The target is a nucleotide-binding universal stress protein of the UspA family, from Halobacteria.

Target sequence: MTFVVPFDGSELATAALDRAVTLGDALGEPVVAVSVVRRNDAPYARKKGWLDADEPFDLETIVERLREQVAEAAPDAEFRHTTIGRFTTDSEVARAIRGLTREVDATVVFVGSDNAGRIVSSLSSIGTKVATDVAYDVYIVRS

Starting minibinder sequence: MSSTILEEFIRADGTVAIILERNDETGRLSVDHVESNIRFEPEEMSEEELKKLATEAFKEFIKKR

Folding the sequences together gives this model.
Amino acid sequence: MTFVVPFDGSELATAALDRAVTLGDALGEPVVAVSVVRRNDAPYARKKGWLDADEPFDLETIVERLREQVAEAAPDAEFRHTTIGRFTTDSEVARAIRGLTREVDATVVFVGSDNAGRIVSSLSSIGTKVATDVAYDVYIVRS
Amino acid sequence: MSSTILEEFIRADGTVAIILERNDETGRLSVDHVESNIRFEPEEMSEEELKKLATEAFKEFIKKR
């Protein structure tokens, strides 16, 4: 079983990652940090601190900086990323995260609180259990 | 009276299983294991102690799955 942490480099995402590692160590569960990168969205990447203010968009640079942030916070966590189109909605970001969560058979998703409402509504299964073969729980870190 | 939620564990069906919170008026910390009707709210508890209690509650929940 695996714990998944959506990670964007924010303080809350880092806190969620720290919590997932602590609980994963207590239970022997591996942790996977996952990042979604919008292609060619340099303004967003700069705002998130993935690029310096004067850098052009470069996917390899962004992925490596996110990987470094994860490795610094959680040396034993696995890191994965996926890319999506620049003008995708937040729902499409959540769908990408759900895809990665299903790939690793996640049991719990740890979320920093700034995105908790949108991520929880998109990641948790509410409604018929027939539509979702595997359900996962959500652990929200708000501070 | 109000409190600040610090962490929440939410089951896939939407029910809240564990809540960690701070009372805004007193600063007292608590952990609520909602499904067991168990609430720990000692007069003095550090944030580290709170997280240890929450970890144990989480382990109990996961063992049952």

Every structure here is predicted, and every binding outcome is computed from those structures rather than measured.

The first round sets H33L against the starting design, and predicted binding is stronger. Binder position 33, on the third strand, makes no lasting contact with the target as histidine or leucine. Elsewhere, the binder's K51 and T55 lose contact with target R19. These changes do not explain the gain, but H33L is carried forward.

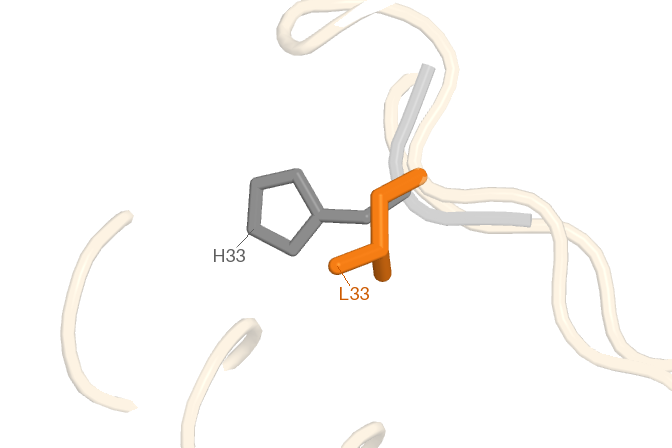
H33L, with the old side chain gray and the new one orange; target residues, blue in close-ups, are too distant to appear here. Only one of the repeated predictions is pictured each time, with dashes for its possible hydrogen bonds; the text counts only contacts that most of the models share.

Introduced into the best design so far, R11E produces a loss in predicted binding. This loop position only grazes target D137 before and after, and binder E7 loses its contact with target V141. Replacing a positive charge with a negative one near an aspartate may be the cost. R11 stays.

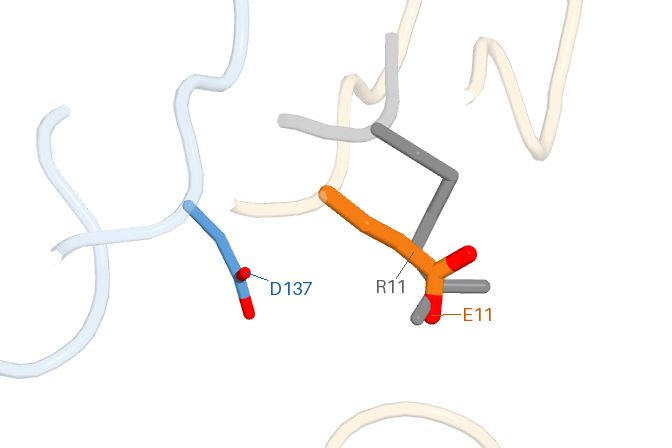
R11E beside target D137.

Introducing K51R into the binder's helix raises its predicted affinity. The lysine has no consistent partner, while the arginine lies near target R19, and binder R65 gains contact with target T107. Neighboring positive charges usually repel, so the reason for the improvement is unclear. K51R is kept alongside H33L.

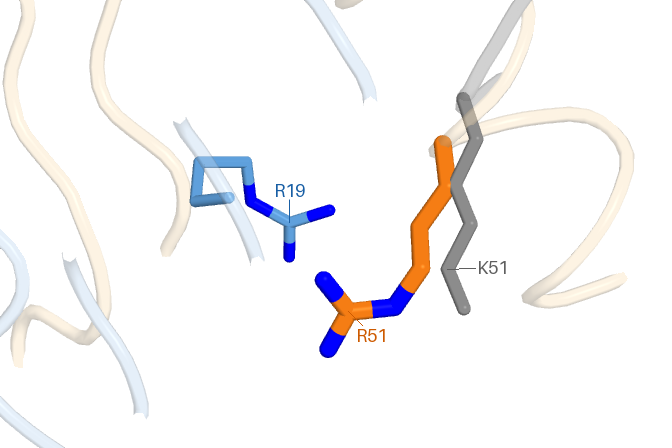
K51R beside target R19.

A12P, in the loop after the binder's first strand, is predicted to disfavor binding. Alanine rests against target Y136 and makes a backbone hydrogen bond to target D137, whereas proline simply leans on D137. Proline restricts the backbone and has no amide hydrogen to donate, which plausibly explains the missing bond. A12 stays.

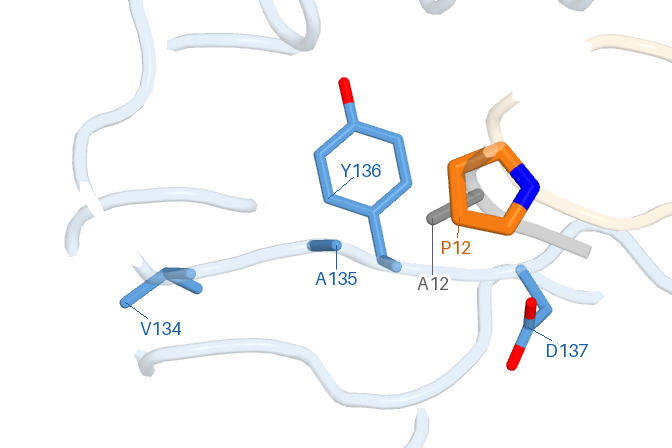
A12P with target V134, A135, Y136 and D137.

Compared with the best design so far, E8F gives much weaker predicted binding. Both residues pair the binder's first strand with the backbone of target I140. Phenylalanine adds packing against I140 but gives up the glutamate's salt bridge to target R142, suggesting that the charge pair is worth more than the added nonpolar contact. The swap is dropped.

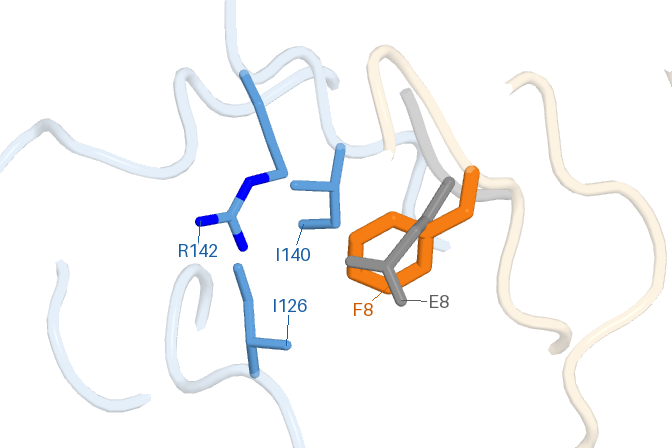
E8F with target I126, I140 and R142.

Made together in the best design so far, E7V, E8F and F58L produce a large loss in modelled binding. Beforehand, binder E7 and E8 form salt bridges to target R19 and R142, while binder F58 sits among target F3, L23, L27 and Y139. The variant cannot be placed reliably on the target, so its contacts are unknown. E8F is already costly alone, and the effects of the other swaps cannot be separated. None is kept.

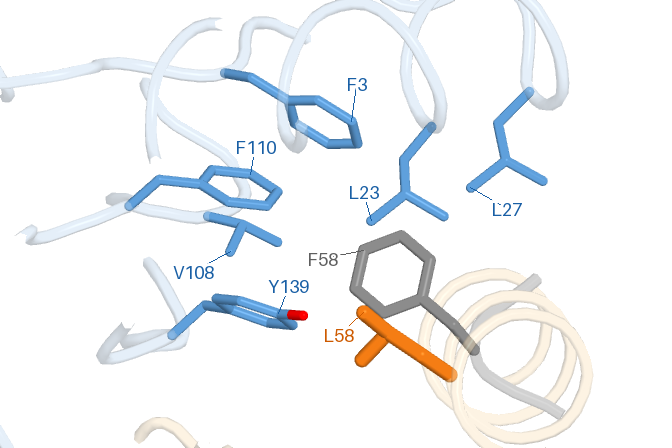
F58L with target F3, L23, L27, V108, F110 and Y139.

Introducing F9Q, A12V and F58M into the binder sharply lowers its predicted affinity. The original F9 lies against target D137 and Y139, A12 hydrogen-bonds to D137, and F58 occupies the target's hydrophobic patch. Again, no trustworthy bound arrangement emerges. Removing both aromatic rings may strip away too much packing, but no single swap can be blamed, and all are discarded.

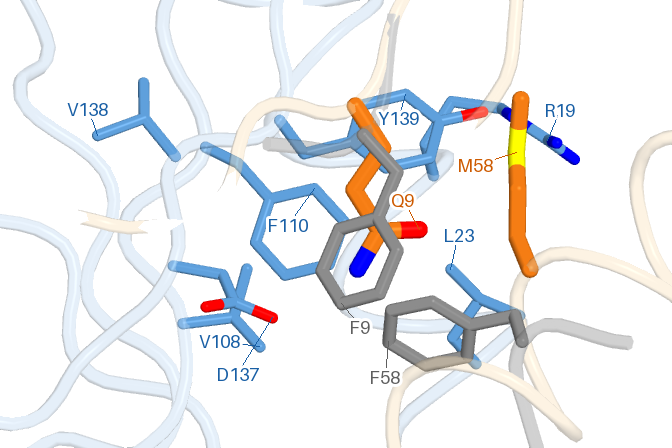
F58M and F9Q with target R19, L23, V108, F110, D137, V138 and Y139.

Within the binding region, E8Q, R51K and F58Y together strongly disfavor binding in the prediction. Glutamine keeps the backbone pairing with target I140 but offers target R142 a hydrogen bond in place of a salt bridge. Lysine undoes the earlier K51R and only brushes target R19. Tyrosine retains target L23 but loses F3, L27 and Y139, perhaps because its hydroxyl suits the patch poorly. Each could contribute, and the set is rejected.

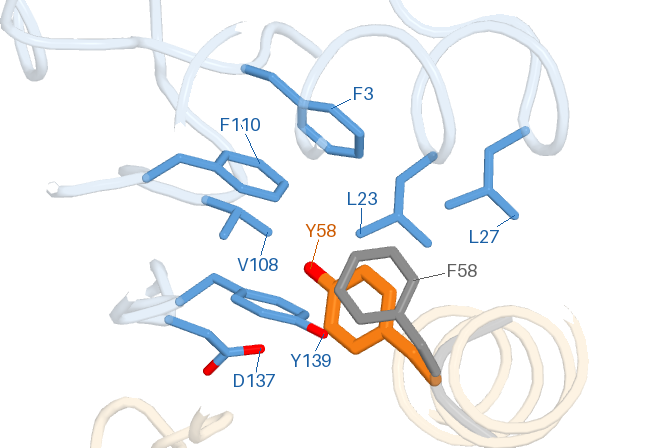
F58Y with target F3, L23, L27, V108, F110, D137 and Y139.

The next round sets E7K, F9Y and R65Q against the best design so far, and computed binding is much weaker. Lysine still touches target R19 and Y139, but the salt bridge to the first and the hydrogen bond to the second are gone. Binder Y9 and Q65 both hydrogen-bond to target D137, which loses its salt bridge with R65. The lost charge pairs are a plausible cause, although the binder also shifts on the target. These swaps are dropped.

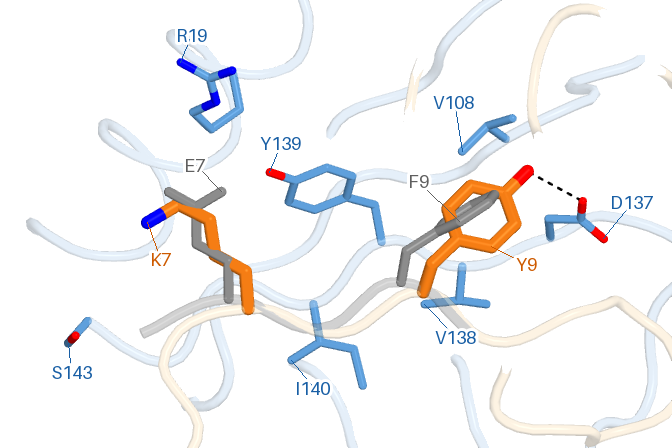
E7K and F9Y with target residues including R19, D137 and Y139.

Introduced into the best design so far, F9V, I62M and R65K produce a gain in predicted binding. The smaller valine keeps contact with target Y139 and leaves target D137, which binder F61 now touches. At helix position 62, isoleucine meets target M1 and L27, whereas methionine reaches F3 and V108. Lysine preserves the salt bridge to D137. Valine's preference for strands and methionine's flexibility may both help, but the credit belongs to the set, and all three are carried forward.

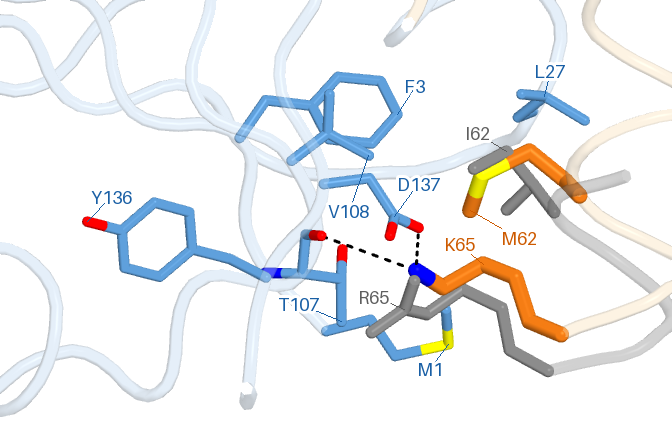
I62M and R65K with target M1, F3, L27, T107, V108, Y136 and D137.

Introducing V9A, R51L and K65I greatly lowers the binder's expected affinity. Alanine still touches target Y139, but neither L51 nor I65 finds a steady partner, so position 51 loses its contact with target R19 and position 65 its salt bridge to target D137. Nonpolar side chains seem ill suited to these charged neighbors, though their individual costs are unknown. None is kept.

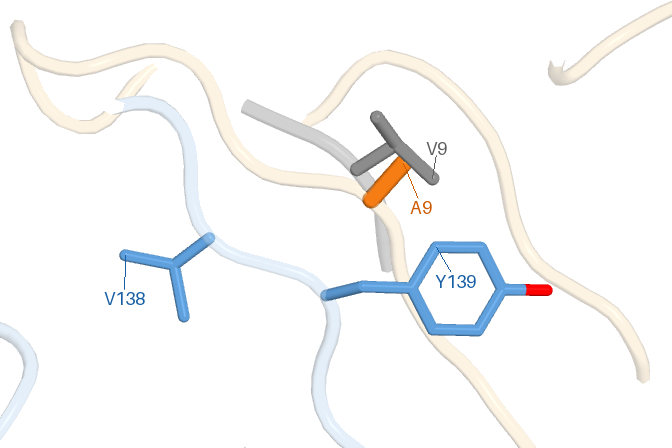
V9A with target V138 and Y139.

T55F, on the binding face of the helix, is predicted to disfavor binding strongly. Threonine rests against target L23, and phenylalanine reaches target Y139 as well. However, binder F58 loses target F3 and L27, and binder F61 loses target D137. The new ring probably crowds F58, and a new salt bridge between binder R11 and D137 does not compensate. T55 stays.

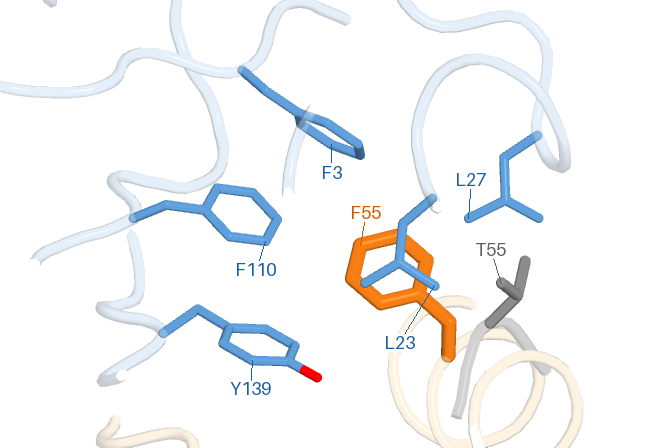
T55F, with the old binder overlaid on the new pose, among target F3, L23, L27, F110 and Y139.

Against the best design so far, E8W is predicted to bind much more weakly. Tryptophan maintains both backbone pairing and packing with target I140, but the salt bridge to target R142 disappears, as does binder I5's contact with that arginine. Together with E8F, this suggests that an aromatic ring cannot stand in for the negative charge. E8 stays.

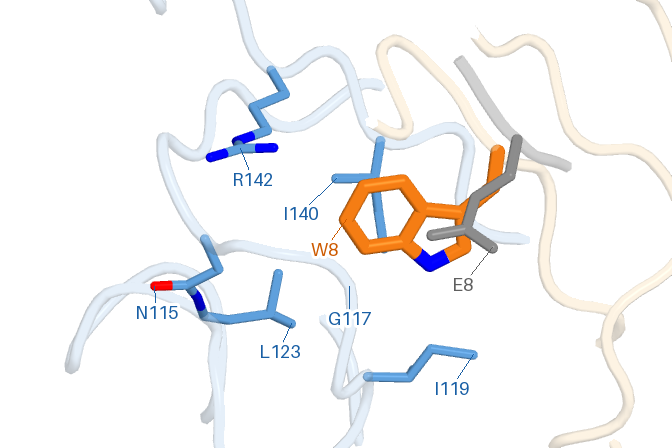
E8W with target N115, G117, I119, L123, I140 and R142.

Placed in the best design so far, I5Y produces a loss in computed binding. Isoleucine, early in the first strand, lies against target R142, while tyrosine makes only glancing contact. The compact, branched side chain apparently fits better, and it is retained.

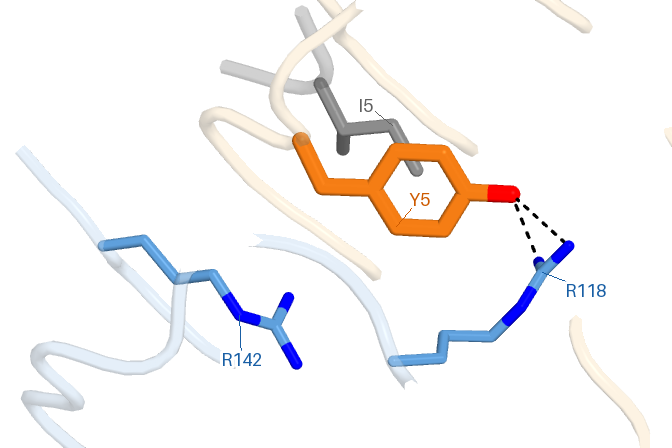
I5Y with target R118 and R142.

Introducing K59L into the helix markedly lowers predicted affinity. Lysine already contacts target A26 and L27, a reminder that its long stem is nonpolar. Leucine adds target L23, yet binder F58 loses target F3 and L27, just as with T55F. The extra local packing may come at the expense of a more valuable neighbor, and K59 stays.

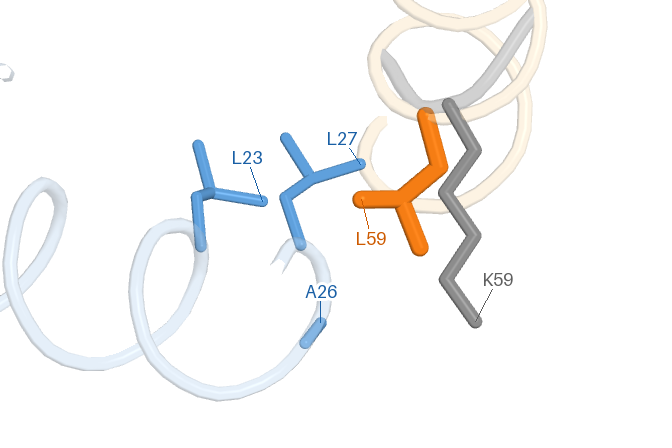
K59L with target L23, A26 and L27.

L6F, within the binding strand, strongly disfavors modelled binding. Leucine's backbone hydrogen-bonds to the backbones of target R142 and S143, while phenylalanine keeps only the link to R142. The bulkier ring may disturb the end of the strand pairing, though this modest change does not fully explain so large a loss. L6 stays.

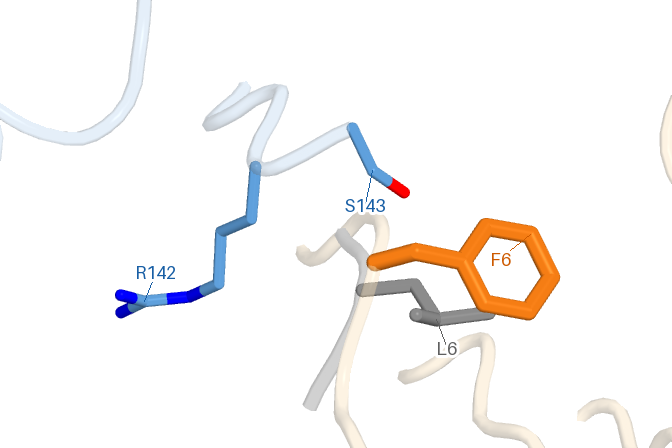
L6F with target R142 and S143.

Compared with the best design so far, E7H gives weaker predicted binding. Histidine preserves the packing against target R19, Y139 and V141, and even the hydrogen bond to Y139. The salt bridge to R19 is lost, and the charge of binder R51 no longer sits close to that residue. The glutamate may therefore both hold R19 and make a neighboring arginine tolerable. E7 stays.

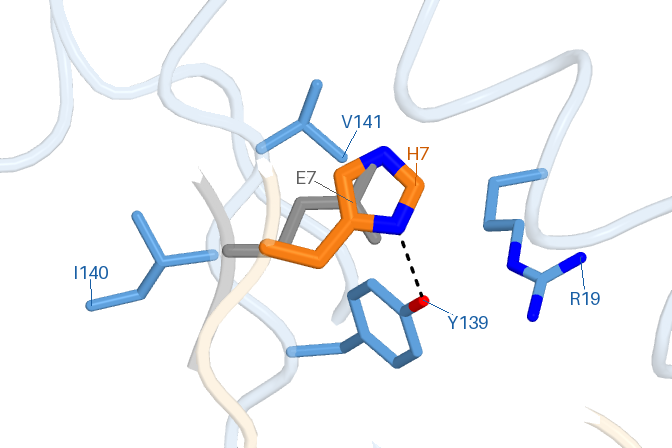
E7H with target R19, Y139, I140 and V141.

The best design overall carries F9V, H33L, K51R, I62M and R65K. It is predicted to bind far better than the starting design, and its interface is modelled with confidence.

Final sequence: MSSTILEEVIRADGTVAIILERNDETGRLSVDLVESNIRFEPEEMSEEELRKLATEAFKEFMKKK

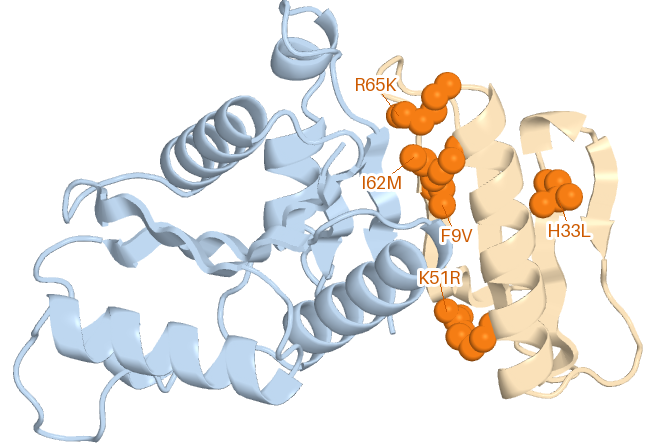
The final complex, with the target pale blue, the binder pale orange and the side chains that differ from the start as orange spheres.

For this target, the predictions favor a binder strand that pairs through the backbones of L6, E8 and I10 with target S143, R142, I140 and V138. Along that strand they favor glutamates at positions 7 and 8, facing target R19 and R142. Isoleucine fares better than an aromatic residue at position 5, as does leucine at 6. Valine suffices at 9, and alanine at 12 preserves a backbone hydrogen bond to target D137.

On the binder's helix, the favored arrangement seats F58 among target F3, L23, L27, V108 and Y139, supported by a small T55, a long K59 and a flexible, nonpolar M62. Binder R51 lies beside target R19, while binder F61 and a positive charge at 65 meet target D137. Leucine is also favored at position 33, away from the interface, for reasons the contacts do not reveal.

The predictions argue against removing the strand's negative charges, putting proline at 12, or adding hydrophobic contacts at 55 or 59 that draw F58 away from its partners.